# Side-chain replacements in a minibinder against Colicin-D

Target, Colicin-D: MSMDLINLARRFSNSVVSAEAFADTYIAQWSNERDTDRLKHDETNISECASSIFVLADSFNPDANRRESELDEKHLKLEVQSTLRKFNLD

Starting binder: VERPFERWLAQGPSEEERERFGRARAREALRNNSSELALLIARRYYEALYGPDEEGFQDWLRELRA

Modelled complex:
Amino acid sequence: MSMDLINLARRFSNSVVSAEAFADTYIAQWSNERDTDRLKHDETNISECASSIFVLADSFNPDANRRESELDEKHLKLEVQSTLRKFNLD
Amino acid sequence: VERPFERWLAQGPSEEERERFGRARAREALRNNSSELALLIARRYYEALYGPDEEGFQDWLRELRA
């Protein structure tokens, strides 16, 4: 369920989980919900927030040699926090 | 580490599936993130699909925004 994804993002935003654990878990769960078509059952606000956070998690790279187009942990956290605020789900 | 979109591409989706999925991800980035970050993320998806190509990326970006 996309609220489970939002709650995972909240935990990451509050530093309860590491960026690697967050990104891996988020992507796996998002992909599963997409494959089972469950994302269509969520409210639009929640669905858009979850999709926005997915692209952030998908752009995360923990390695120091990351591409310019990729996020480190600090920037991932800032963007997730900003996204949750934008959708009033923080 | 290999990122999820590139891992999915390695599974061999059709050309149509790759373009549809990549365009959808780029549109989401452009709609919901700051301009600078949105362009970086959109470029990542373009380059994963087609390789580095600034002129091609700018044409692609215009199509996405149209």
């Amino acid at each position: 369920m996309s609220m489970d994804l939002i709650n995972l993002a909240r935990r990451f935003s509050n530093s309860v989980v590491s960026a690697e654990a967050f990104a891996d878990t988020y992507i796996a769960q998002w992909s599963n919900e997409r494959d089972t078509d469950r994302l269509k059952h969520d409210e639009t606000n929640i669905s858009e927030c979850a999709s926005s956070i997915f692209v952030l998690a998908d752009s995360f790279n923990p390695d120091a040699n990351r591409r310019e187009s990729e996020l480190d942990e600090k920037h991932l956290k800032l963007e997730v926090q900003s996204t949750l605020r934008k959708f009033n789900l923080d | 580490v290999e990122r999820p979109f590139e891992r999915w591409l390695a599974q061999g989706p059709s050309e149509e599936e790759r373009e549809r999925f990549g365009r959808a991800r780029a549109r989401e980035a452009l709609r919901n993130n700051s301009s600078e970050l949105a362009l970086l993320i959109a470029r990542r998806y373009y380059e994963a699909l087609y390789g580095p190509d600034e002129e091609g990326f700018q044409d692609w970006l215009r199509e996405l925004r149209a």

All structures and binding effects described here were predicted by computation, and none was measured.

## 1. Tyr45Arg

The first variant put arginine in place of Tyr45, in the binder's third helix. The starting design, which served as the baseline, could not be placed reliably on the target, so the tyrosine had no assignable contacts. Predicted affinity for the Tyr45Arg variant went down. Its placement was also uncertain, leaving no structural explanation for the loss.

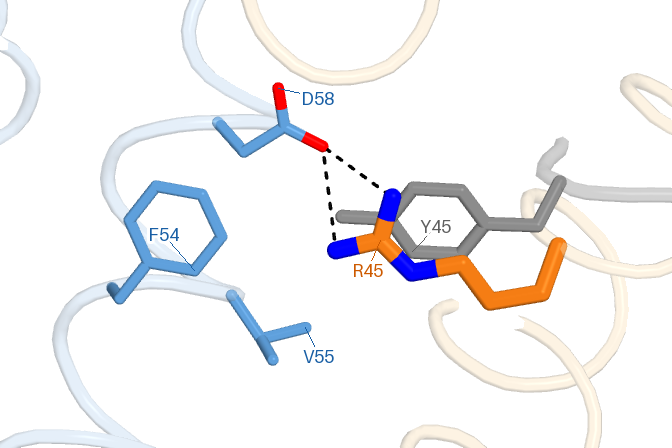
Tyr45Arg, with the old side chain in gray, the new one in orange, and target residues Phe54, Val55 and Asp58 in blue. In every panel, a dashed line is a polar contact in that particular model; the text counts only contacts that most of the models share.

## 2. Pro4Thr and Phe21Asn

Two binder residues with no known partners changed together: Pro4 in the N-terminal loop and Phe21 in the second helix. Our model suggested that Pro4Thr with Phe21Asn hindered recognition of the target. No dependable binding mode emerged. Trading an aromatic ring for a small amide may have cost packing, but neither replacement was tested alone.

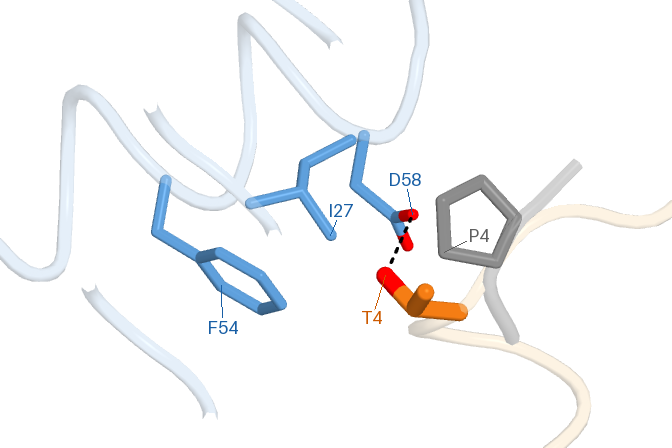
Pro4Thr, shown with target residues Ile27, Phe54 and Asp58.

## 3. Pro4Ser

The binder's Pro4, its contacts still undefined, was next replaced with serine. Against the target, the Pro4Ser variant was predicted to perform on par with the baseline. The complex remained ill-defined and proline stayed. Simply releasing the ring's constraint on the backbone was apparently not enough.

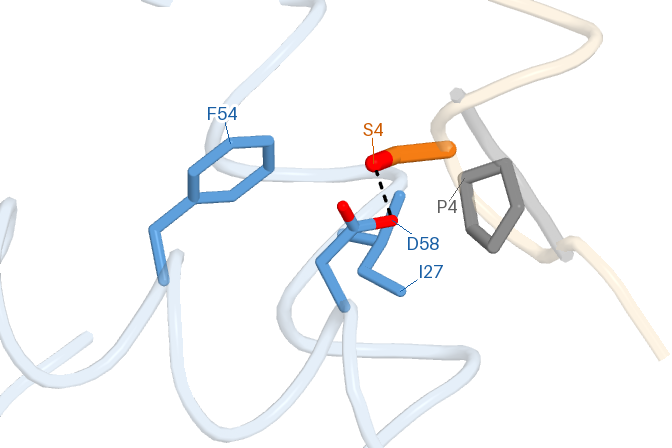
Pro4Ser beside Ile27, Phe54 and Asp58 of the target.

## 4. Tyr45Gln

Glutamine replaced Tyr45 in the binder's third helix, where no target partner could yet be assigned. In computed affinity, Tyr45Gln marked a decline from the baseline. Again there was no trustworthy interface to inspect, though the result suggested that a flexible polar side chain could not stand in for the phenol ring.

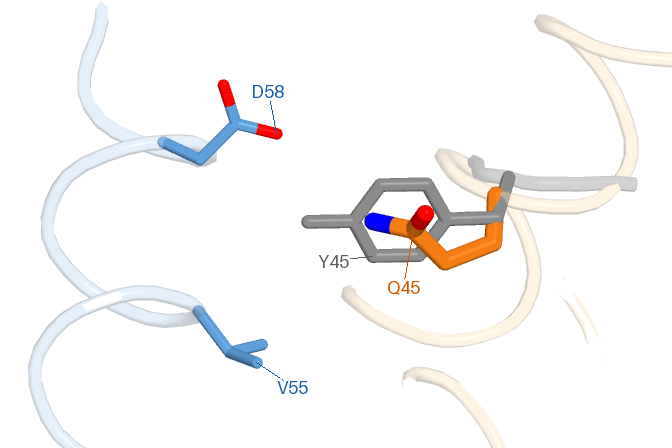
Tyr45Gln, with target residues Val55 and Asp58.

## 5. Pro4Gly

Glycine took the place of the binder's loop residue Pro4, whose position against the target was unresolved. The Pro4Gly variant was predicted to bind more tightly than the baseline, and it became the new one.

The binder now had a well-defined placement, with the Gly4 backbone hydrogen-bonded to target Asp58. Proline lacks an amide hydrogen and restricts the main chain, so its removal plausibly helped the loop meet the carboxylate. Serine had not helped, however, so that cannot be the whole explanation.

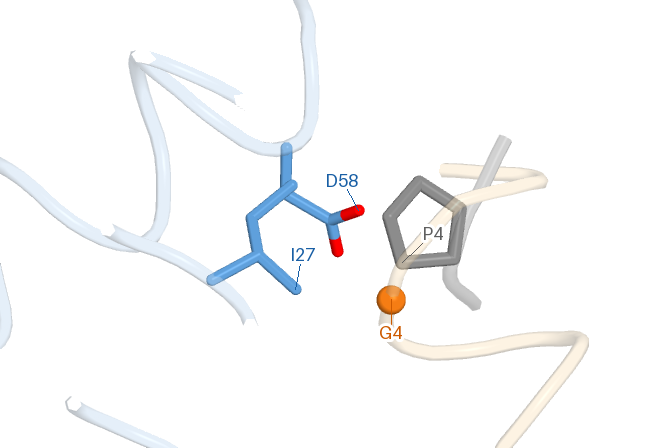
Pro4Gly, shown with Ile27 and Asp58 of the target.

## 6. Ala29Gln

Ala29, in the binder's second helix, only grazed target Val55 before it was changed to glutamine. In the Ala29Gln variant, predicted recognition of the target was far poorer. The binder lost its defined placement, and alanine was kept. Its light contact may have reflected a tight space, with room for a methyl group but not for a long polar side chain.

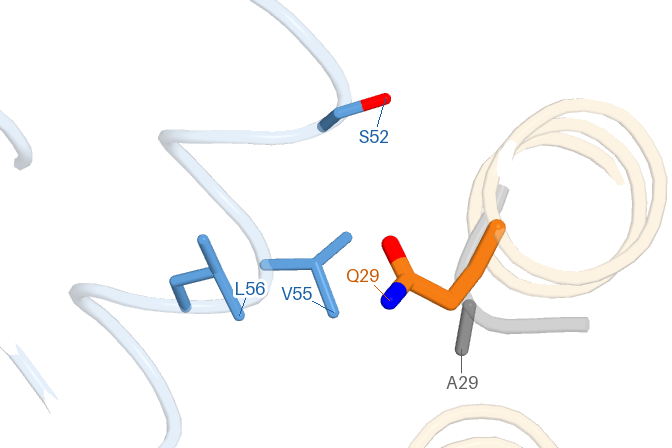
Ala29Gln, with target residues Ser52, Val55 and Leu56.

## 7. Tyr45Asn

In the Gly4 baseline, binder Tyr45 formed a hydrogen bond to target Asp58, and this variant replaced it with asparagine. Predicted affinity for Tyr45Asn went down sharply. The complex could no longer be modelled with confidence. Asparagine can form hydrogen bonds, but it probably lacked the reach and bulk that tyrosine supplied from the third helix.

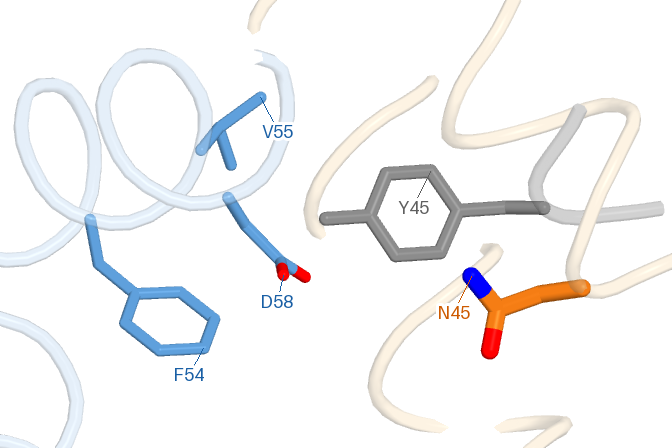
Tyr45Asn laid onto the earlier design's pose, with target residues Phe54, Val55 and Asp58.

## 8. Asn33Leu

Leucine replaced Asn33, which lay in the loop between the binder's second and third helices and brushed target Leu56 and Glu79. Our model suggested that Asn33Leu enhanced recognition of the target, and the replacement was carried forward.

Leu33 packed against target Leu56, likely a better match for that nonpolar side chain than an amide had been. Elsewhere, binder Glu6 gained a salt bridge to target Arg67, and binder Asn32 and Arg44 gained hydrogen bonds to target Glu48 and Ser59, respectively. Some contacts disappeared, including a main-chain hydrogen bond between binder Val1 and target Asp58, so the benefit may not have been purely local.

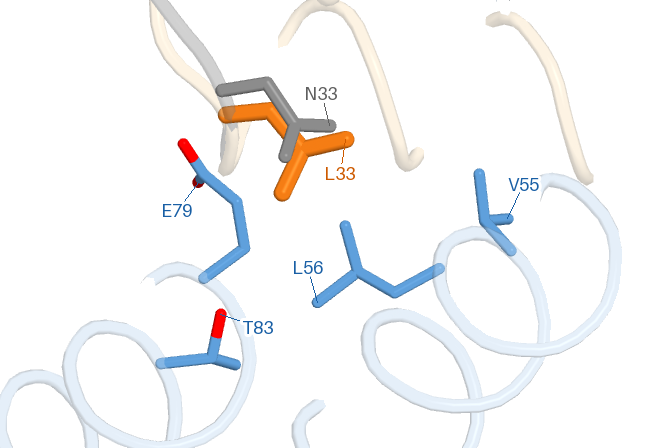
Asn33Leu among target residues Val55, Leu56, Glu79 and Thr83.

## 9. Tyr45Leu

Binder Tyr45, still hydrogen-bonded to target Asp58, was exchanged for leucine. Against the target, the Tyr45Leu variant was predicted to perform worse than the baseline.

Leu45 made no persistent target contact. Binder Arg44 picked up a salt bridge to target Asp58, while binder Glu28 lost its packing against target Ser51 and Ser52. Charged, polar and aliphatic substitutes had now all fallen short, which suggested that tyrosine's combination of ring and hydroxyl mattered. It was retained.

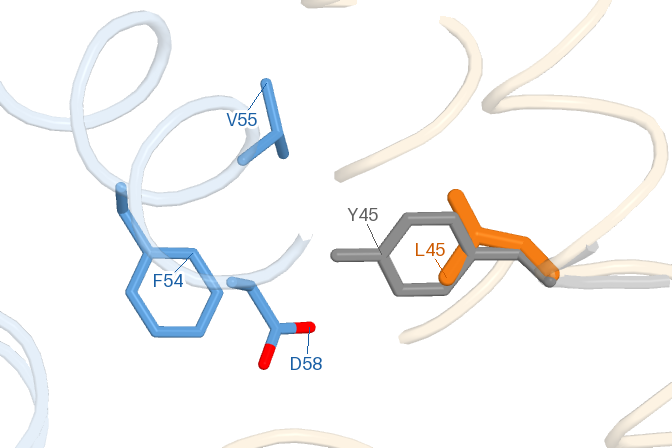
Tyr45Leu, with Phe54, Val55 and Asp58 of the target.

## 10. Arg25Val and Leu37Phe

Valine replaced Arg25 of the binder's second helix, which rested against target Trp30, Phe54 and Val55. At the same time, phenylalanine replaced Leu37 of the third helix, which touched target Leu71 and Glu79. Computed affinity for the pair showed a decline from the baseline, and neither was adopted.

Val25 reached only Phe54, while Phe37 kept Leu71 and exchanged Glu79 for target Ser69. The salt bridge from binder Glu6 to target Arg67 was among the other losses. Reduced packing at position 25 or extra bulk at position 37 could have been responsible, and this variant alone could not separate them.

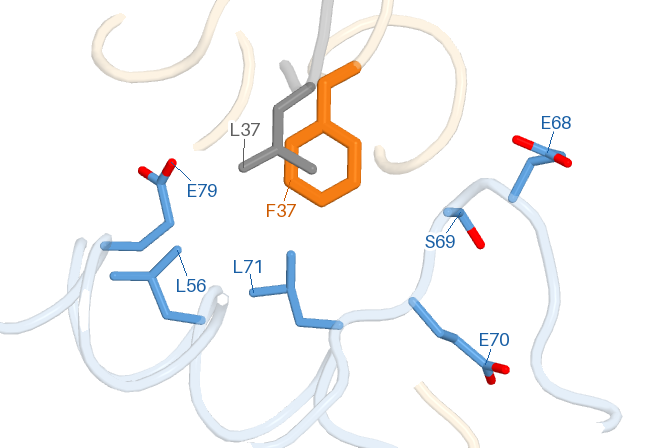
Leu37Phe, with target residues including Leu56, Ser69, Leu71 and Glu79.

## 11. Leu40Tyr

Leu40, on the binder's third helix, lay against Glu68 and Ser69 in a target loop and was changed to tyrosine. The Leu40Tyr variant was expected to bind less tightly than the baseline.

Tyr40 kept only the Ser69 contact. One helical turn away, binder Arg44 lost its hold on target Ser59 and its packing against Arg67. The larger, rigid ring probably disturbed the fit of the helix against this loop, and leucine stayed.

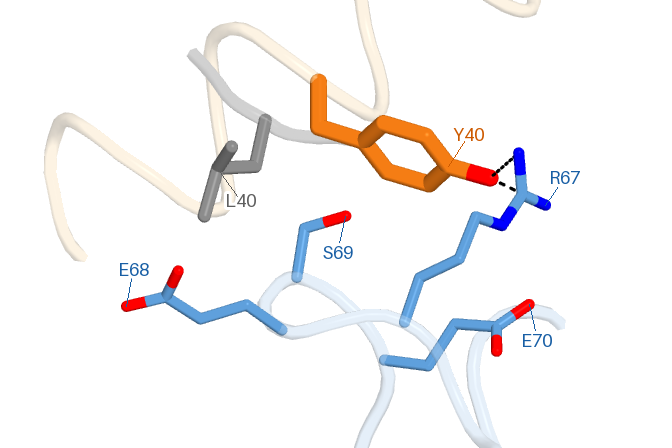
Leu40Tyr beside target residues Arg67, Glu68, Ser69 and Glu70.

## 12. Val1Leu and Gly4Tyr

Two replacements fell in the binder's N-terminal loop: leucine for Val1, which had no lasting target contact, and tyrosine for Gly4, whose backbone bonded to target Asp58. In this variant, predicted recognition of the target was better, and both entered the baseline.

Leu1 packed against target Pro62. Tyr4 preserved the backbone bond, settled against target Ile27, Ser31 and Phe54, and hydrogen-bonded to target Arg34. A ring covering surface that glycine left bare is an attractive explanation, although the gain belonged to the two replacements together.

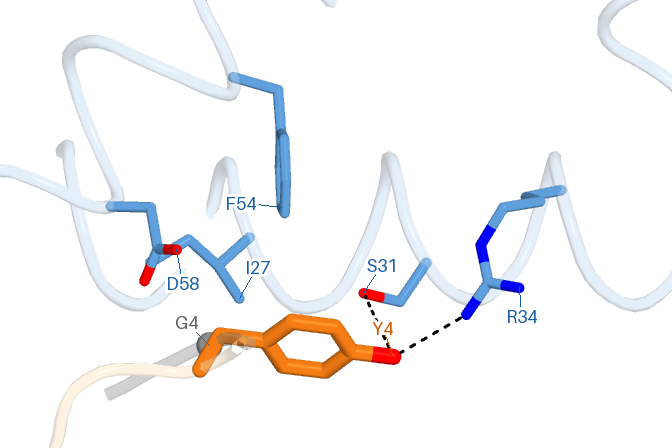
Gly4Tyr, with target residues Ile27, Ser31, Arg34, Phe54 and Asp58.

## 13. Tyr4Ile

Isoleucine then replaced binder Tyr4, which contacted target Ile27, Ser31, Arg34, Phe54 and Asp58. Predicted affinity for the Tyr4Ile variant went down, so tyrosine remained.

Ile4 still packed against Ile27 and Phe54, but it lost Ser31 and the hydrogen bonds to Arg34 and Asp58. Hydrophobic contact alone seemed unable to match tyrosine here. Isoleucine is shorter and has no hydroxyl, and its branching next to the main chain may have disfavored the backbone bond.

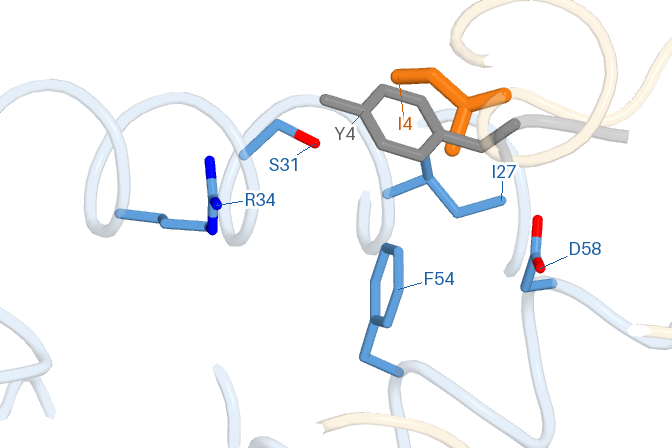
Tyr4Ile among Ile27, Ser31, Arg34, Phe54 and Asp58 of the target.

## 14. Leu37Met

Binder Leu37, packed against target Leu71 and Glu79, was changed to methionine. Our model suggested that Leu37Met did not appreciably affect recognition of the target, and the baseline kept leucine.

Met37 held both contacts and added target Leu56. Binder Arg3 gained a salt bridge to target Asp24, but binder Glu6 approached the like-charged target Asp58, and binder Arg44 lost hydrogen bonds to target Ser59 and Ser69. The site appeared to tolerate a flexible nonpolar residue of similar size, with gains and losses roughly cancelling.

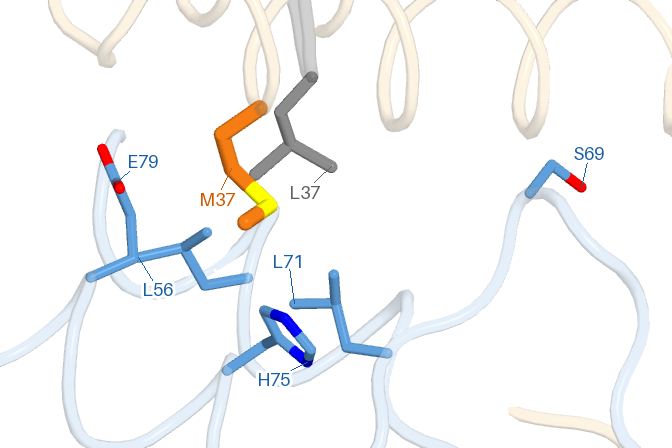
Leu37Met, with target residues Leu56, Ser69, Leu71, His75 and Glu79.

## 15. Glu28Val

Valine replaced Glu28, a residue of the binder's second helix that lay against target Ser51. Against the target, the Glu28Val variant was predicted to perform far better than the baseline, and it was carried forward.

Val28 packed against both Ser51 and Ser52 of the target. The binder's N-terminus also adjusted, with Leu1 leaving target Pro62 to pack against Asp58 and bond to its backbone. A compact, neutral side chain probably fitted over the small serines without the cost of partly burying a carboxylate. Glu28 had also sat near target Glu48 in earlier models, but that close approach was already absent from the baseline, so relief of repulsion was a less convincing explanation.

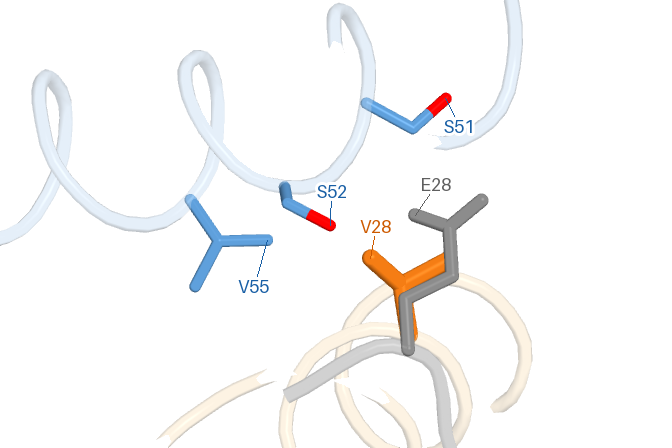
Glu28Val beside target residues Ser51, Ser52 and Val55.

## 16. Arg25Val

Binder Arg25, still resting against target Trp30, Phe54 and Val55, was now replaced with valine on its own. The Arg25Val variant was predicted to bind about as tightly as the baseline, which kept arginine.

Val25 retained Phe54 and Val55 but lost Trp30, suggesting that this position needed nonpolar packing more than charge. That cast suspicion on Leu37Phe in variant 10, although the baseline had changed in between.

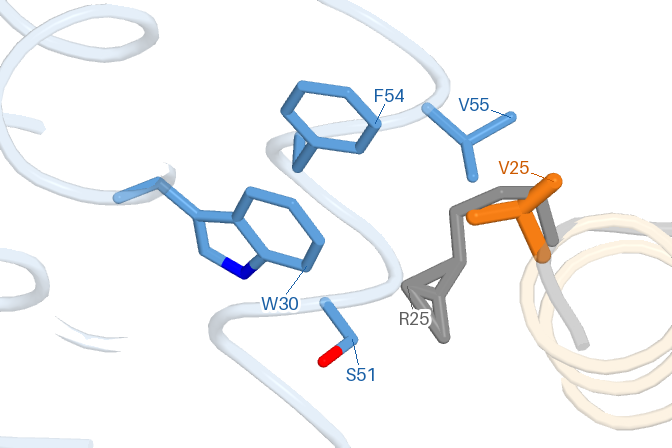
Arg25Val, with Trp30, Ser51, Phe54 and Val55 of the target.

## 17. Arg3Glu and Leu33Gly

Two binder loop residues changed, Arg3 to glutamate and Leu33 to glycine. Arg3 had formed salt bridges with target Glu20 and Asp24, packed against Ala23, Ile27 and Phe60, and bonded through its backbone to Asp58. Leu33 had covered target Leu56. In computed affinity, the pair marked a steep decline from the baseline.

No reliable placement survived, so new contacts could not be read. Glutamate would be expected to repel the acidic patch, and glycine would remove the leucine packing while loosening its loop. Either or both could have caused the loss.

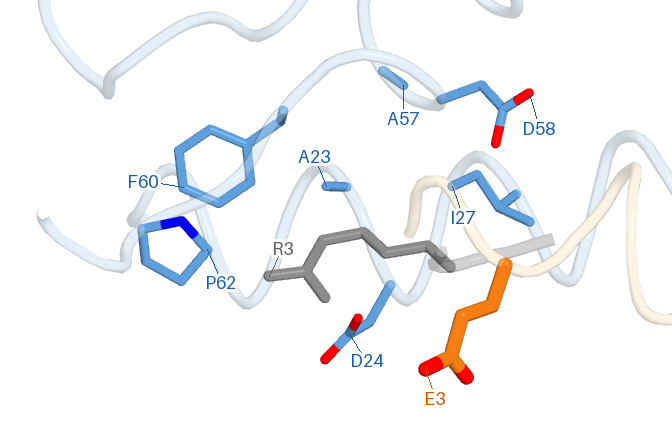
Arg3Glu, with target residues including Ala23, Asp24, Ile27, Asp58 and Phe60.

## The best design and what the predictions favored

The best design was variant 15, which differed from the start by Val1Leu, Pro4Tyr (by way of glycine), Glu28Val and Asn33Leu. It was predicted to bind far better than the starting design, through a confidently modelled interface.

Final binder: LERYFERWLAQGPSEEERERFGRARARVALRNLSSELALLIARRYYEALYGPDEEGFQDWLRELRA

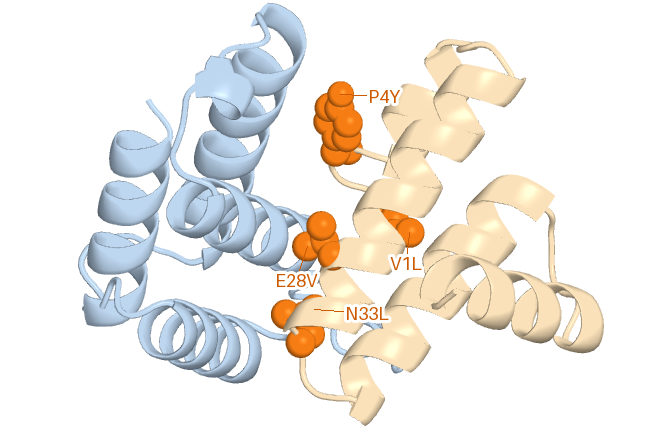
The whole final complex, with the target in pale blue, the binder in pale orange, and side chains that differ from the start as orange spheres.

At the binder's N-terminus, the predictions favored a main chain able to hydrogen-bond to target Asp58, as residues 1, 3, 4 and 5 did in the final model. Arginine at position 3 complemented target Glu20 and Asp24, and tyrosine at position 4 was preferred to isoleucine against target Ile27 and Phe54.

Along the target helix bearing Ser51 to Leu56, they favored close, largely nonpolar packing from the binder: a compact valine at 28, a small alanine at 29 and leucine at 33, with either arginine or valine at 25. Binder Phe21 and Ile41 extended that packing, while binder Arg31 and Asn32 supplied polar partners for target Glu48, although none of these four was varied alone.

In the binder's third helix, they favored leucine or methionine at 37, leucine at 40 and tyrosine at 45. Tyr45 was not among the final model's steady contacts, so it may also have supported the binder's own fold. The changes to avoid, on these predictions, were replacing that tyrosine, adding bulk at 29 or 40, returning glutamate to 28, and reversing the charge at 3 while stripping the side chain from 33.